# Substitutions in a minibinder against a Streptomyces DksA C4-type domain-containing protein

Target sequence: MNATHSETEVPVPSITAMRAQAGWFLDQRTLPRHQTTKLMGQDCHGFLEHLIAQVERLASERPKDDVPANVALAAVNEAQIRMNEPEAAGLQGEVERVQRLARSVLSLADHHDHLTGITMCVVCDRVIEAGEESVRHDDASPSCGAARSGRIHPECASRRR

Starting binder sequence: SSERRARQYKELLLSFMPYYDKEEQFARVLRFLLRKIKDKVVRRAIREVLRIAREYFRRKREQ

Co-folded model of the target and the binder:
């Protein structure tokens, strides 16, 4: 088995690891070498494919007019535009292109974390903290049902009818 | 409250501003949000972010 075959099945690194790699590239004080830039560009494409899927999934779980979700989806669109930019003719231009990709990695990682750490209670419109208990809203009330599906603080769900 | 949410959204938008290369890219996001959000307090906060972004990207262009 050669290394080329196993590269097609390399697990996607954690989002923390993606941040570290993108941040490292952006923090370079000298112009990175051609090979370094090429490998980072390839890594960023895989990272962005994963992050886009995760952000789109998380955003789909929120109301259509949700501000954090819409900002995240706009960042997805920008990342896709950047992924479709052609390779530059020279090293400086290619570094700048890959730097844009790396910024999108950091952006989508931040959006992912924000969306997973901020869940808005559909009853009180306050944040449900990460790790805080919540219940699925199955609309036991005669008010609007499925349009308001989401998570609720336990105390908001047990509040009187 | 509207005021609490507006402050939170302003801080969120500002935290993502540096990930955009040009004012027009970020302004597109802000205008999209203004089309979706009707709350006057939240809309004012988004417009304030647009004004801040104009200065930020102007300075970035100039160094």
């Amino acid at each position: 088995m050669n290394a080329t075959h196993s590269e097609t099945e390399v697990p996607v690194p954690s989002i923390t690891a993606m941040r570290a790699q993108a941040g490292w590239f952006l923090d370079q004080r000298t112009l990175p070498r051609h090979q370094t830039t090429k490998l980072m560009g390839q890594d960023c494409h895989g990272f962005l494919e994963h992050l886009i899927a995760q952000v789109e999934r998380l955003a789909s779980e929120r109301p259509k007019d949700d501000v954090p979700a819409n900002v995240a989806l706009a960042a997805v669109n920008e990342a896709q535009i950047r992924m479709n930019e052609p390779e530059a003719a020279g090293l400086q231009g290619e570094v700048e292109r890959v730097q844009r990709l790396a910024r999108s990695v950091l952006s989508l990682a931040d959006h992912h974390d924000h969306l997973t750490g901020i869940t808005m209670c559909v009853v009180c419109d306050r944040v449900i903290e990460a790790g805080e208990e919540s219940v699925r809203h199955d609309d036991a009330s005669p008010s609007c049902g499925a349009a308001r599906s989401g998570r609720i603080h336990p105390e908001c769900a047990s509040r009187r009818r | 409250s509207s005021e609490r949410r507006a402050r939170q959204y302003k801080e969120l938008l500002l935290s993502f501003m540096p990930y955009y290369d040009k004012e027009e890219q970020f302004a597109r996001v802000l205008r999209f949000l203004l089309r979706k959000i009707k709350d006057k307090v939240v809309r004012r906060a988004i417009r304030e972010v647009l004004r801040i972004a104009r200065e930020y990207f102007r300075r970035k262009r100039e160094q």

The site on this Streptomyces protein was mostly helical. It ran from D65 through a largely nonpolar stretch (V67, P68, V71, L73, A74) to E78 and R82, with a second, more polar stretch from R100 to H114. The 63-residue binder met it mainly with helices 1 and 2 and the loop between them. Below, residues numbered above 63 are the target's and the rest are the binder's.

All structures and outcomes here came from prediction, not measurement. Each trial altered the best design so far, and its substitutions were kept only if predicted binding improved.

## Trial 1: L13→E + Y20→G + F32→H

L13 in helix 1 lay against V71, Y20 in the loop grazed A74, A75 and R82, and F32 in helix 2 rested on N70. Predicted binding for the variant was far weaker than for the starting design. No reliable pose emerged. A charge beside nonpolar V71 may have been costly, as may the loss of two large rings.

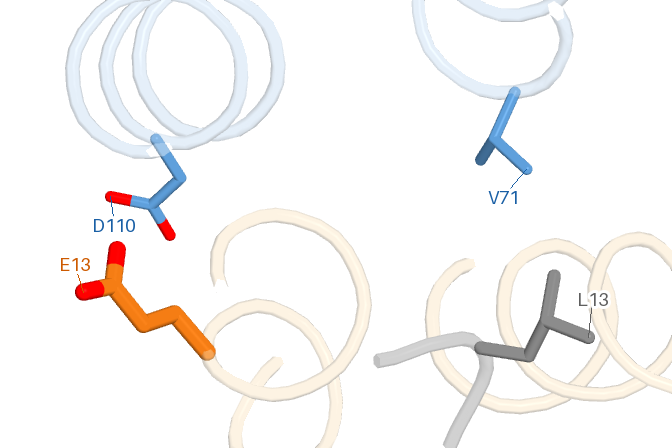
L13→E near target V71 and D110, with the variant laid onto the earlier pose (old side chain gray, new one orange, target residues blue). Throughout, dashed lines are the polar contacts of just the one model drawn; the text counts only contacts that most of the models share.

## Trial 2: L12→N + Y19→P

Both positions lay in helix 1. L12 touched P68 and H114, while Y19 packed against L106, S107 and D110, hydrogen-bonded to D110 and reached R82 through a backbone hydrogen bond. The variant was modelled as a much worse binder. The pose shifted, N12 moved to V67, and P19 made no lasting contact. Proline lacks both tyrosine's reach and a backbone NH, so it probably could not anchor this spot.

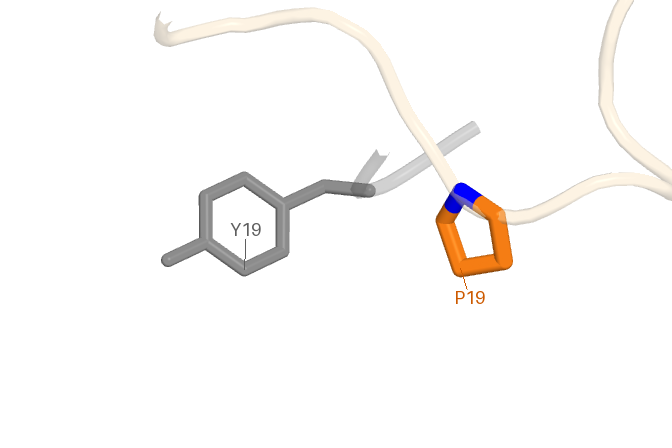
Y19→P, with the old binder laid onto the new pose and no target residue close enough to draw.

## Trial 3: R5→I + L13→M + L33→R

R5 in helix 1 had no steady partner, L13 touched V71, and L33 in helix 2 sat on N70 and V71. The computed result was a large loss in affinity. The binder could not be placed with confidence. Both leucines covering V71 had changed, and a charged arginine seems especially ill-suited to that surface.

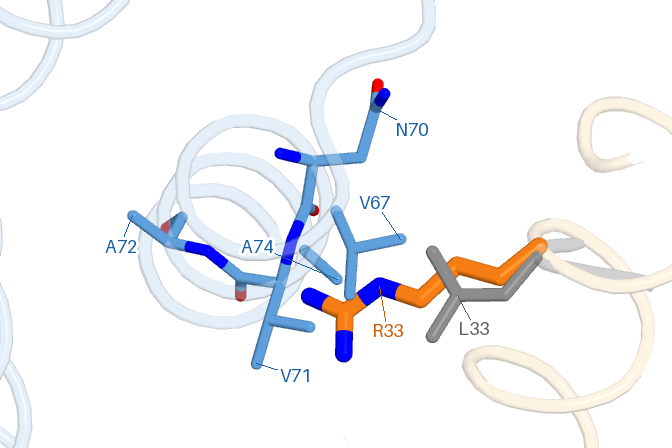
L33→R near target V67, N70, V71, A72 and A74, with the variant laid onto the earlier pose.

## Trial 4: Y9→R + L12→V + P18→H

Within helix 1, Y9 covered V67 and P68, L12 touched P68 and H114, and P18 had no regular contact. Binding was expected to fall sharply. R9 still reached V67 and P68, the shorter V12 kept only H114, and H18 found no partner. A charge beside this nonpolar patch and thinner packing on P68 could both have contributed.

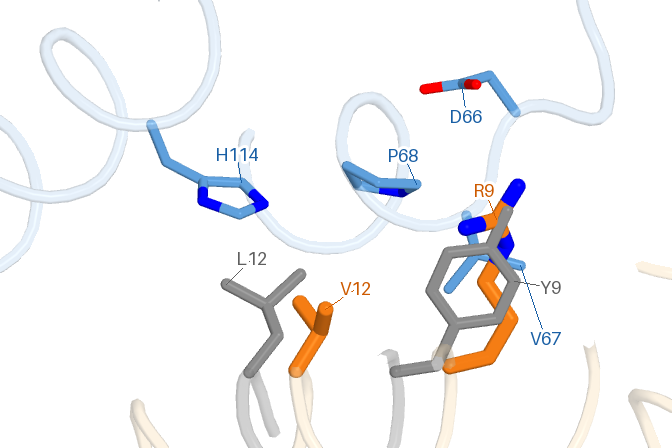
Y9→R and L12→V with target D66, V67, P68 and H114.

## Trial 5: Y9→R + Y19→R

These substitutions replaced the tyrosine over V67 and P68 and the tyrosine linking R82 with L106, S107 and D110. Together they made the predicted interaction much weaker. R9 touched only V67. R19 stayed on L106 and S107 and formed a salt bridge with D110, but lost the bond to R82. The new ion pair evidently did not make up for the losses.

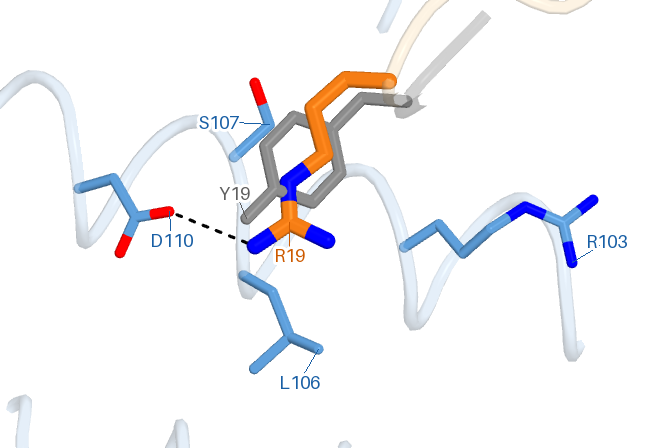
Y19→R with target R103, L106, S107 and D110.

## Trial 6: Q8→E + Y9→G

Q8 had no steady contact, and its neighbour Y9 lay on V67 and P68. Modelled binding strength was far higher, and this variant became the best design so far. E8 had no partner and G9 only brushed V67. However, R5 now formed a salt bridge with D65 and a hydrogen bond to its backbone, and L12 reached V71. Removing a bulky side chain may have let helix 1 settle closer, which would also fit arginine's poor showing at position 9, although E8 may share the credit.

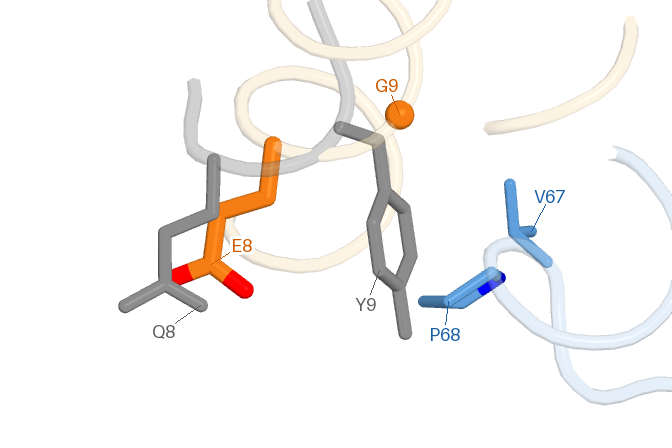
Y9→G and Q8→E with target V67 and P68.

## Trial 7: S15→Y + D21→E

S15 in helix 1 had no stable contact, while D21 in the loop leaned on R100 and formed a salt bridge with R103. The variant was predicted to bind about as well as the best design so far, and was not kept. Y15 hydrogen-bonded to D110, and E21 retained its partners while adding packing against R103. Either acid seemed to suit the arginines, and the extra contacts brought no clear benefit.

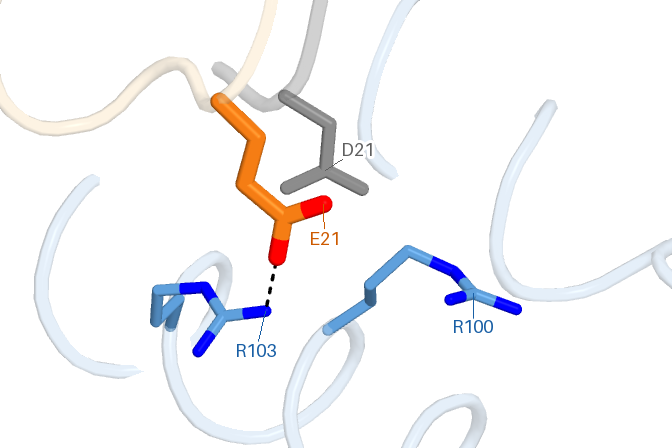
D21→E with target R100 and R103.

## Trial 8: Y19→S + R28→L + K36→M

Y19 bonded to R82 and D110 and lay along R103, L106 and S107. In helix 2, R28 paired with E78 and touched I81, and K36 rested on N70. The prediction was a large drop in affinity. S19 and L28 lost steady contact, M36 only skimmed K64, D65 and N70, and F32 came off L73 and A74. Both helices had probably lost an anchor.

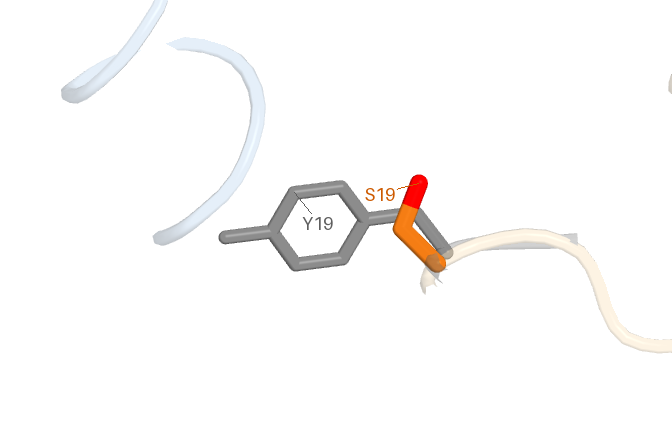
Y19→S, with the old binder laid onto the new pose and no target residue within drawing range.

## Trial 9: Q25→N + F32→H

In helix 2, Q25 grazed E78 and R82, and F32 covered N70, L73 and A74. The model expected binding to fall steeply. N25 just reached E78, H32 touched A74 and N77 but left N70 and L73, and K36 lost N70. The more polar ring was probably a poorer cover for L73 and A74.

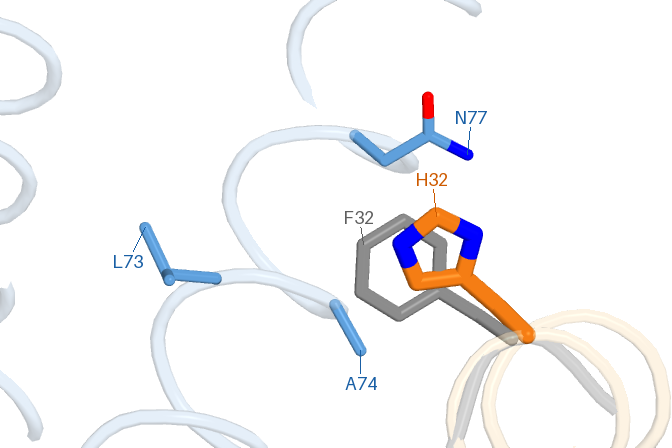
F32→H near target L73, A74 and N77, with the old binder laid onto the new pose.

## Trial 10: L12→F + K36→N + A45→I

L12 fitted among P68, V71 and H114, K36 touched N70, and A45 in helix 3 had no steady contact. Relative to the best design so far, the computed interaction was weaker. F12 lost V71, N36 hardly reached N70, and I45 found no partner. R5 also lost its bonds to D65, suggesting that the larger ring nudged helix 1 out of place.

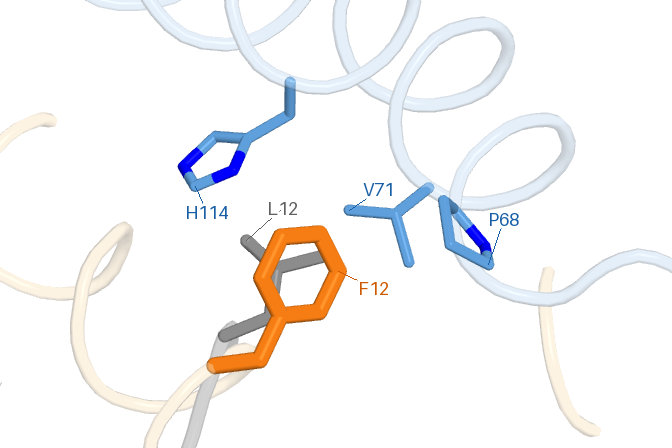
L12→F near target P68, V71 and H114, with the old binder laid onto the new pose.

## Trial 11: Y19→F + Q25→L

Y19 held its hydrogen bonds to R82 and D110 and its packing on R103, L106 and S107, while Q25 lightly touched E78 and R82. Predicted binding strength was far lower. F19 kept only L106 and S107, and L25 grazed E78. Phenylalanine is tyrosine without the hydroxyl, so the ring alone was probably insufficient, though leucine beside charged E78 may also have hurt.

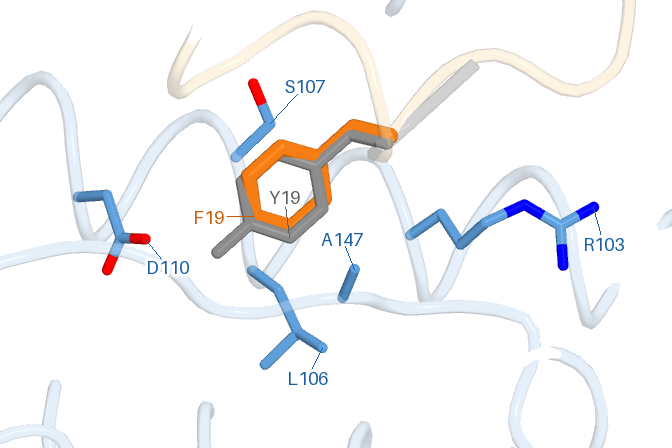
Y19→F near target R103, L106, S107, D110 and A147, with the old binder laid onto the new pose.

## Trial 12: R5→K + Y20→R + K36→Q

R5 gripped D65, Y20 lay against E78, and K36 touched N70. The variant was computed to be a far worse binder. K5 let go of D65, while Q36 stayed on N70. R20 formed a salt bridge with E78, but R28 lost its own. The two arginines may have competed for one carboxylate, and lysine apparently could not replace arginine's forked, hydrogen-bonding tip.

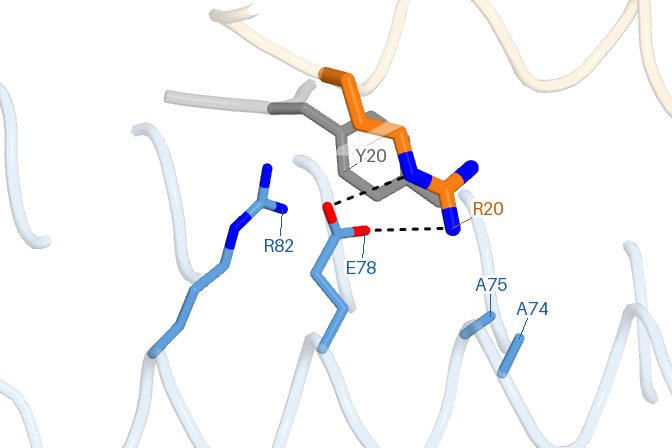
Y20→R with target A74, A75, E78 and R82.

## Trial 13: S15→Y + D21→E + K40→E

S15 and the helix 3 residue K40 lacked steady partners, and D21 engaged R100 and R103. Predicted affinity was essentially unchanged, and the variant was set aside. Y15 bonded to and packed against D110, E21 held both arginines, and E40 stayed clear of the target. Since only K40→E distinguished this from trial 7, that charge reversal appeared to matter little.

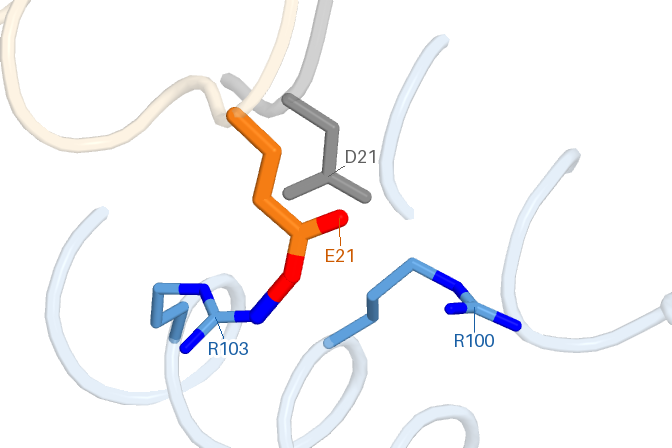
D21→E beside target R100 and R103.

## Trial 14: F16→K + Y19→H + Y20→L

F16 in helix 1 lay on S107, D110 and H111, Y19 spanned R82 and the R103 to D110 stretch, and Y20 touched E78. Binding was expected to fall a long way. No trustworthy pose was found, so contacts could not explain the result. Histidine may have been too short to stand in for Y19, but three nearby rings had changed at once.

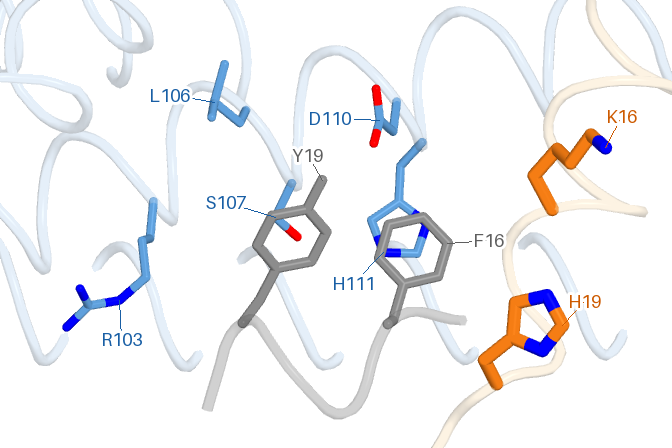
Y19→H and F16→K near target R103, L106, S107, D110 and H111, with the variant laid onto the earlier pose.

## Trial 15: L12→A + F32→S + L33→Y

L12, F32 and L33 together covered P68, N70, V71, L73, A74 and H114. The substitutions made the modelled interaction far weaker. The pose was again uncertain. Shrinking two side chains while enlarging the third probably spoiled the fit to the nonpolar ridge.

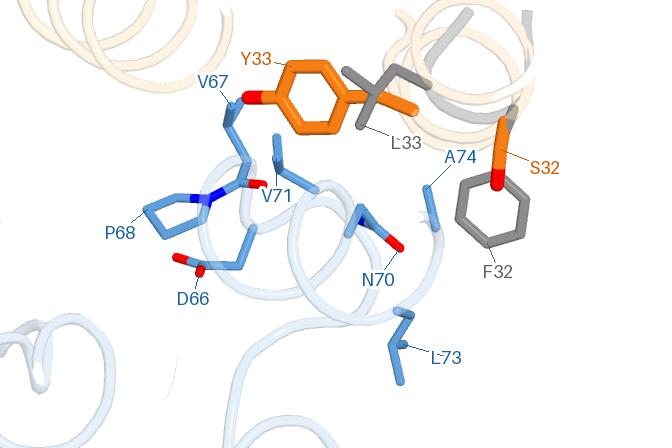
L33→Y and F32→S near target D66, V67, P68, N70, V71, L73 and A74, with the variant laid onto the earlier pose.

## Trial 16: Y19→R + D21→E + F32→S

Y19 bonded to R82 and D110, D21 met R100 and R103, and F32 covered N70, L73 and A74. Computed binding strength was much lower. R19 kept S107 and paired with D110, E21 held only R103, and S32 lost steady contact. Since D21→E had been tolerated before, the two missing rings were the likelier cause.

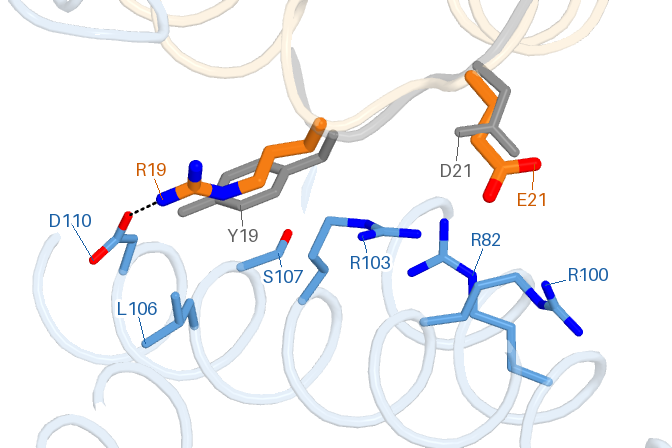
Y19→R and D21→E near target R82, R100, R103, L106, S107 and D110, with the old binder laid onto the new pose.

## Trial 17: F16→E + Y20→F + D21→E

F16 rested on S107, D110 and H111, Y20 on E78, and D21 on R100, with a salt bridge to R103. The variant was predicted to be a better binder and became the best design so far. E16 hydrogen-bonded to S107 and H111, F20 stayed on E78, and E21 formed salt bridges with both arginines. E8 now touched P68 and bonded to H114, and R5 reached V67, although L12 left V71. A hydrogen-bond acceptor plausibly suited S107 and H111 better than a ring or lysine, but no substitution was isolated.

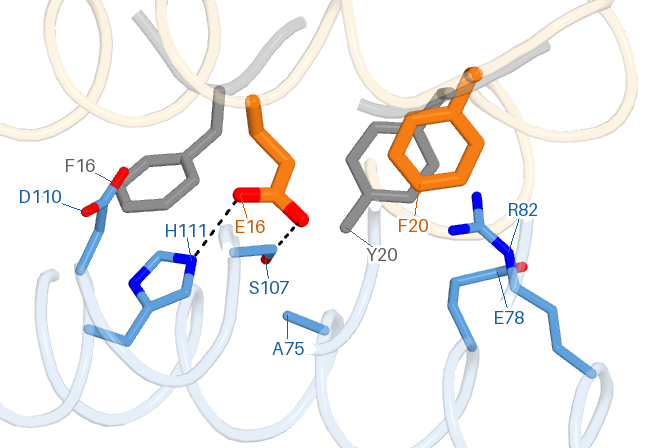
F16→E and Y20→F with target A75, E78, R82, S107, D110 and H111.

## Trial 18: R5→L + E21→D + F32→M

R5 held D65 and V67, E21 paired with R100 and R103, and F32 lay on L73 and A74. The model returned a loss in affinity. D21 kept both salt bridges, but L5 only brushed V67 and M32 traded L73 for N77. V29, K36 and I37 also lost contacts. The cost therefore probably arose at position 5, position 32 or both.

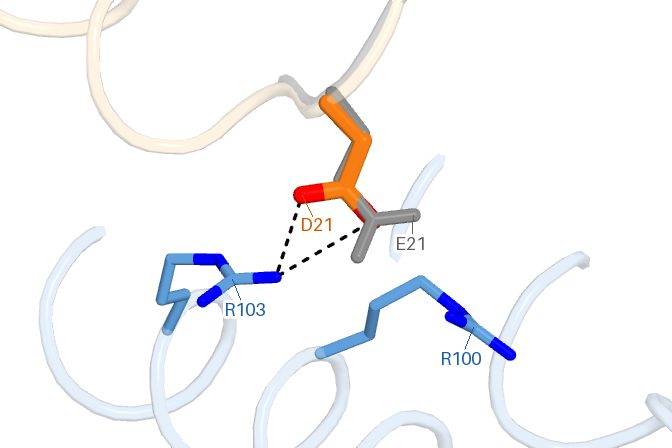
E21→D with target R100 and R103.

## Trial 19: R5→V + L12→T + E21→H

R5 engaged D65 and V67, L12 touched P68 and H114, and E21 bridged R100 and R103. Binding was predicted to fall sharply. V5 kept only V67, T12 moved to V71, H21 scarcely reached R103, and E8 lost P68 and H114. Removing salt bridges at both ends of helix 1 likely loosened it.

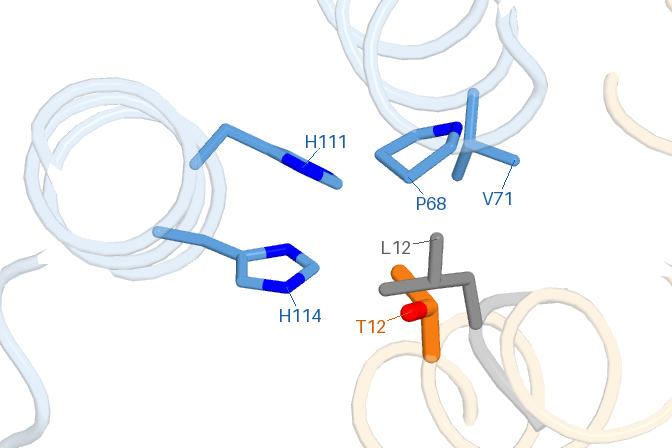
L12→T with target P68, V71, H111 and H114.

## The final design

The best design overall came from trial 17 and carried Q8→E + Y9→G + F16→E + Y20→F + D21→E. It was predicted to bind far better than the start, with a confidently modelled interface.

Final binder sequence: SSERRAREGKELLLSEMPYFEKEEQFARVLRFLLRKIKDKVVRRAIREVLRIAREYFRRKREQ

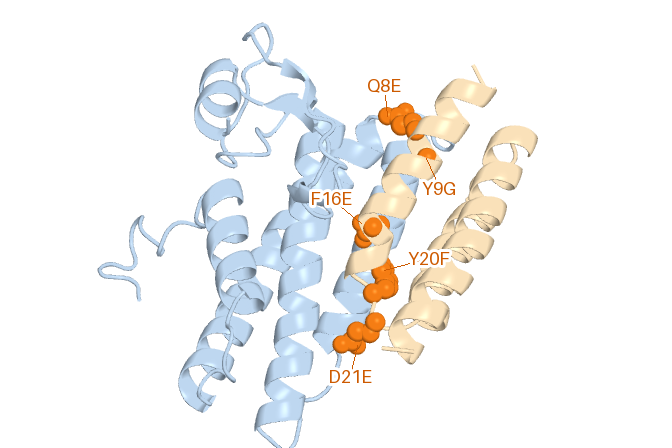
The whole final complex, with the target pale blue, the binder pale orange and side chains that differ from the start as orange spheres.

## What this target wants from a binder

Substitutions always came in groups, so these preferences are inferences. The predictions favored nonpolar cover for the target's P68 to A74 stretch, with leucines at binder positions 12, 13 and 33 and phenylalanine at 32. They also favored minimal bulk at position 9, beside V67. Tyrosine at 19 appeared central, combining packing on R103, L106 and S107 with hydrogen bonds to D110 and R82. Every variant that replaced it fared far worse.

Around these residues, the predictions favored matched polar partners: arginine at 5 for D65, arginine at 28 for E78, and either acid at 21 for R100 and R103. The best design also used glutamate at 16 for S107 and H111, glutamate at 8 for H114, a ring at 20 against E78, and K36 and I37 against N70.

The results argued against placing charges on V71, resizing L12, giving up the rings at 19 and 32, or adding an arginine that competes for E78. A new salt bridge or hydrogen bond did not by itself improve predicted binding, particularly when it displaced an existing one.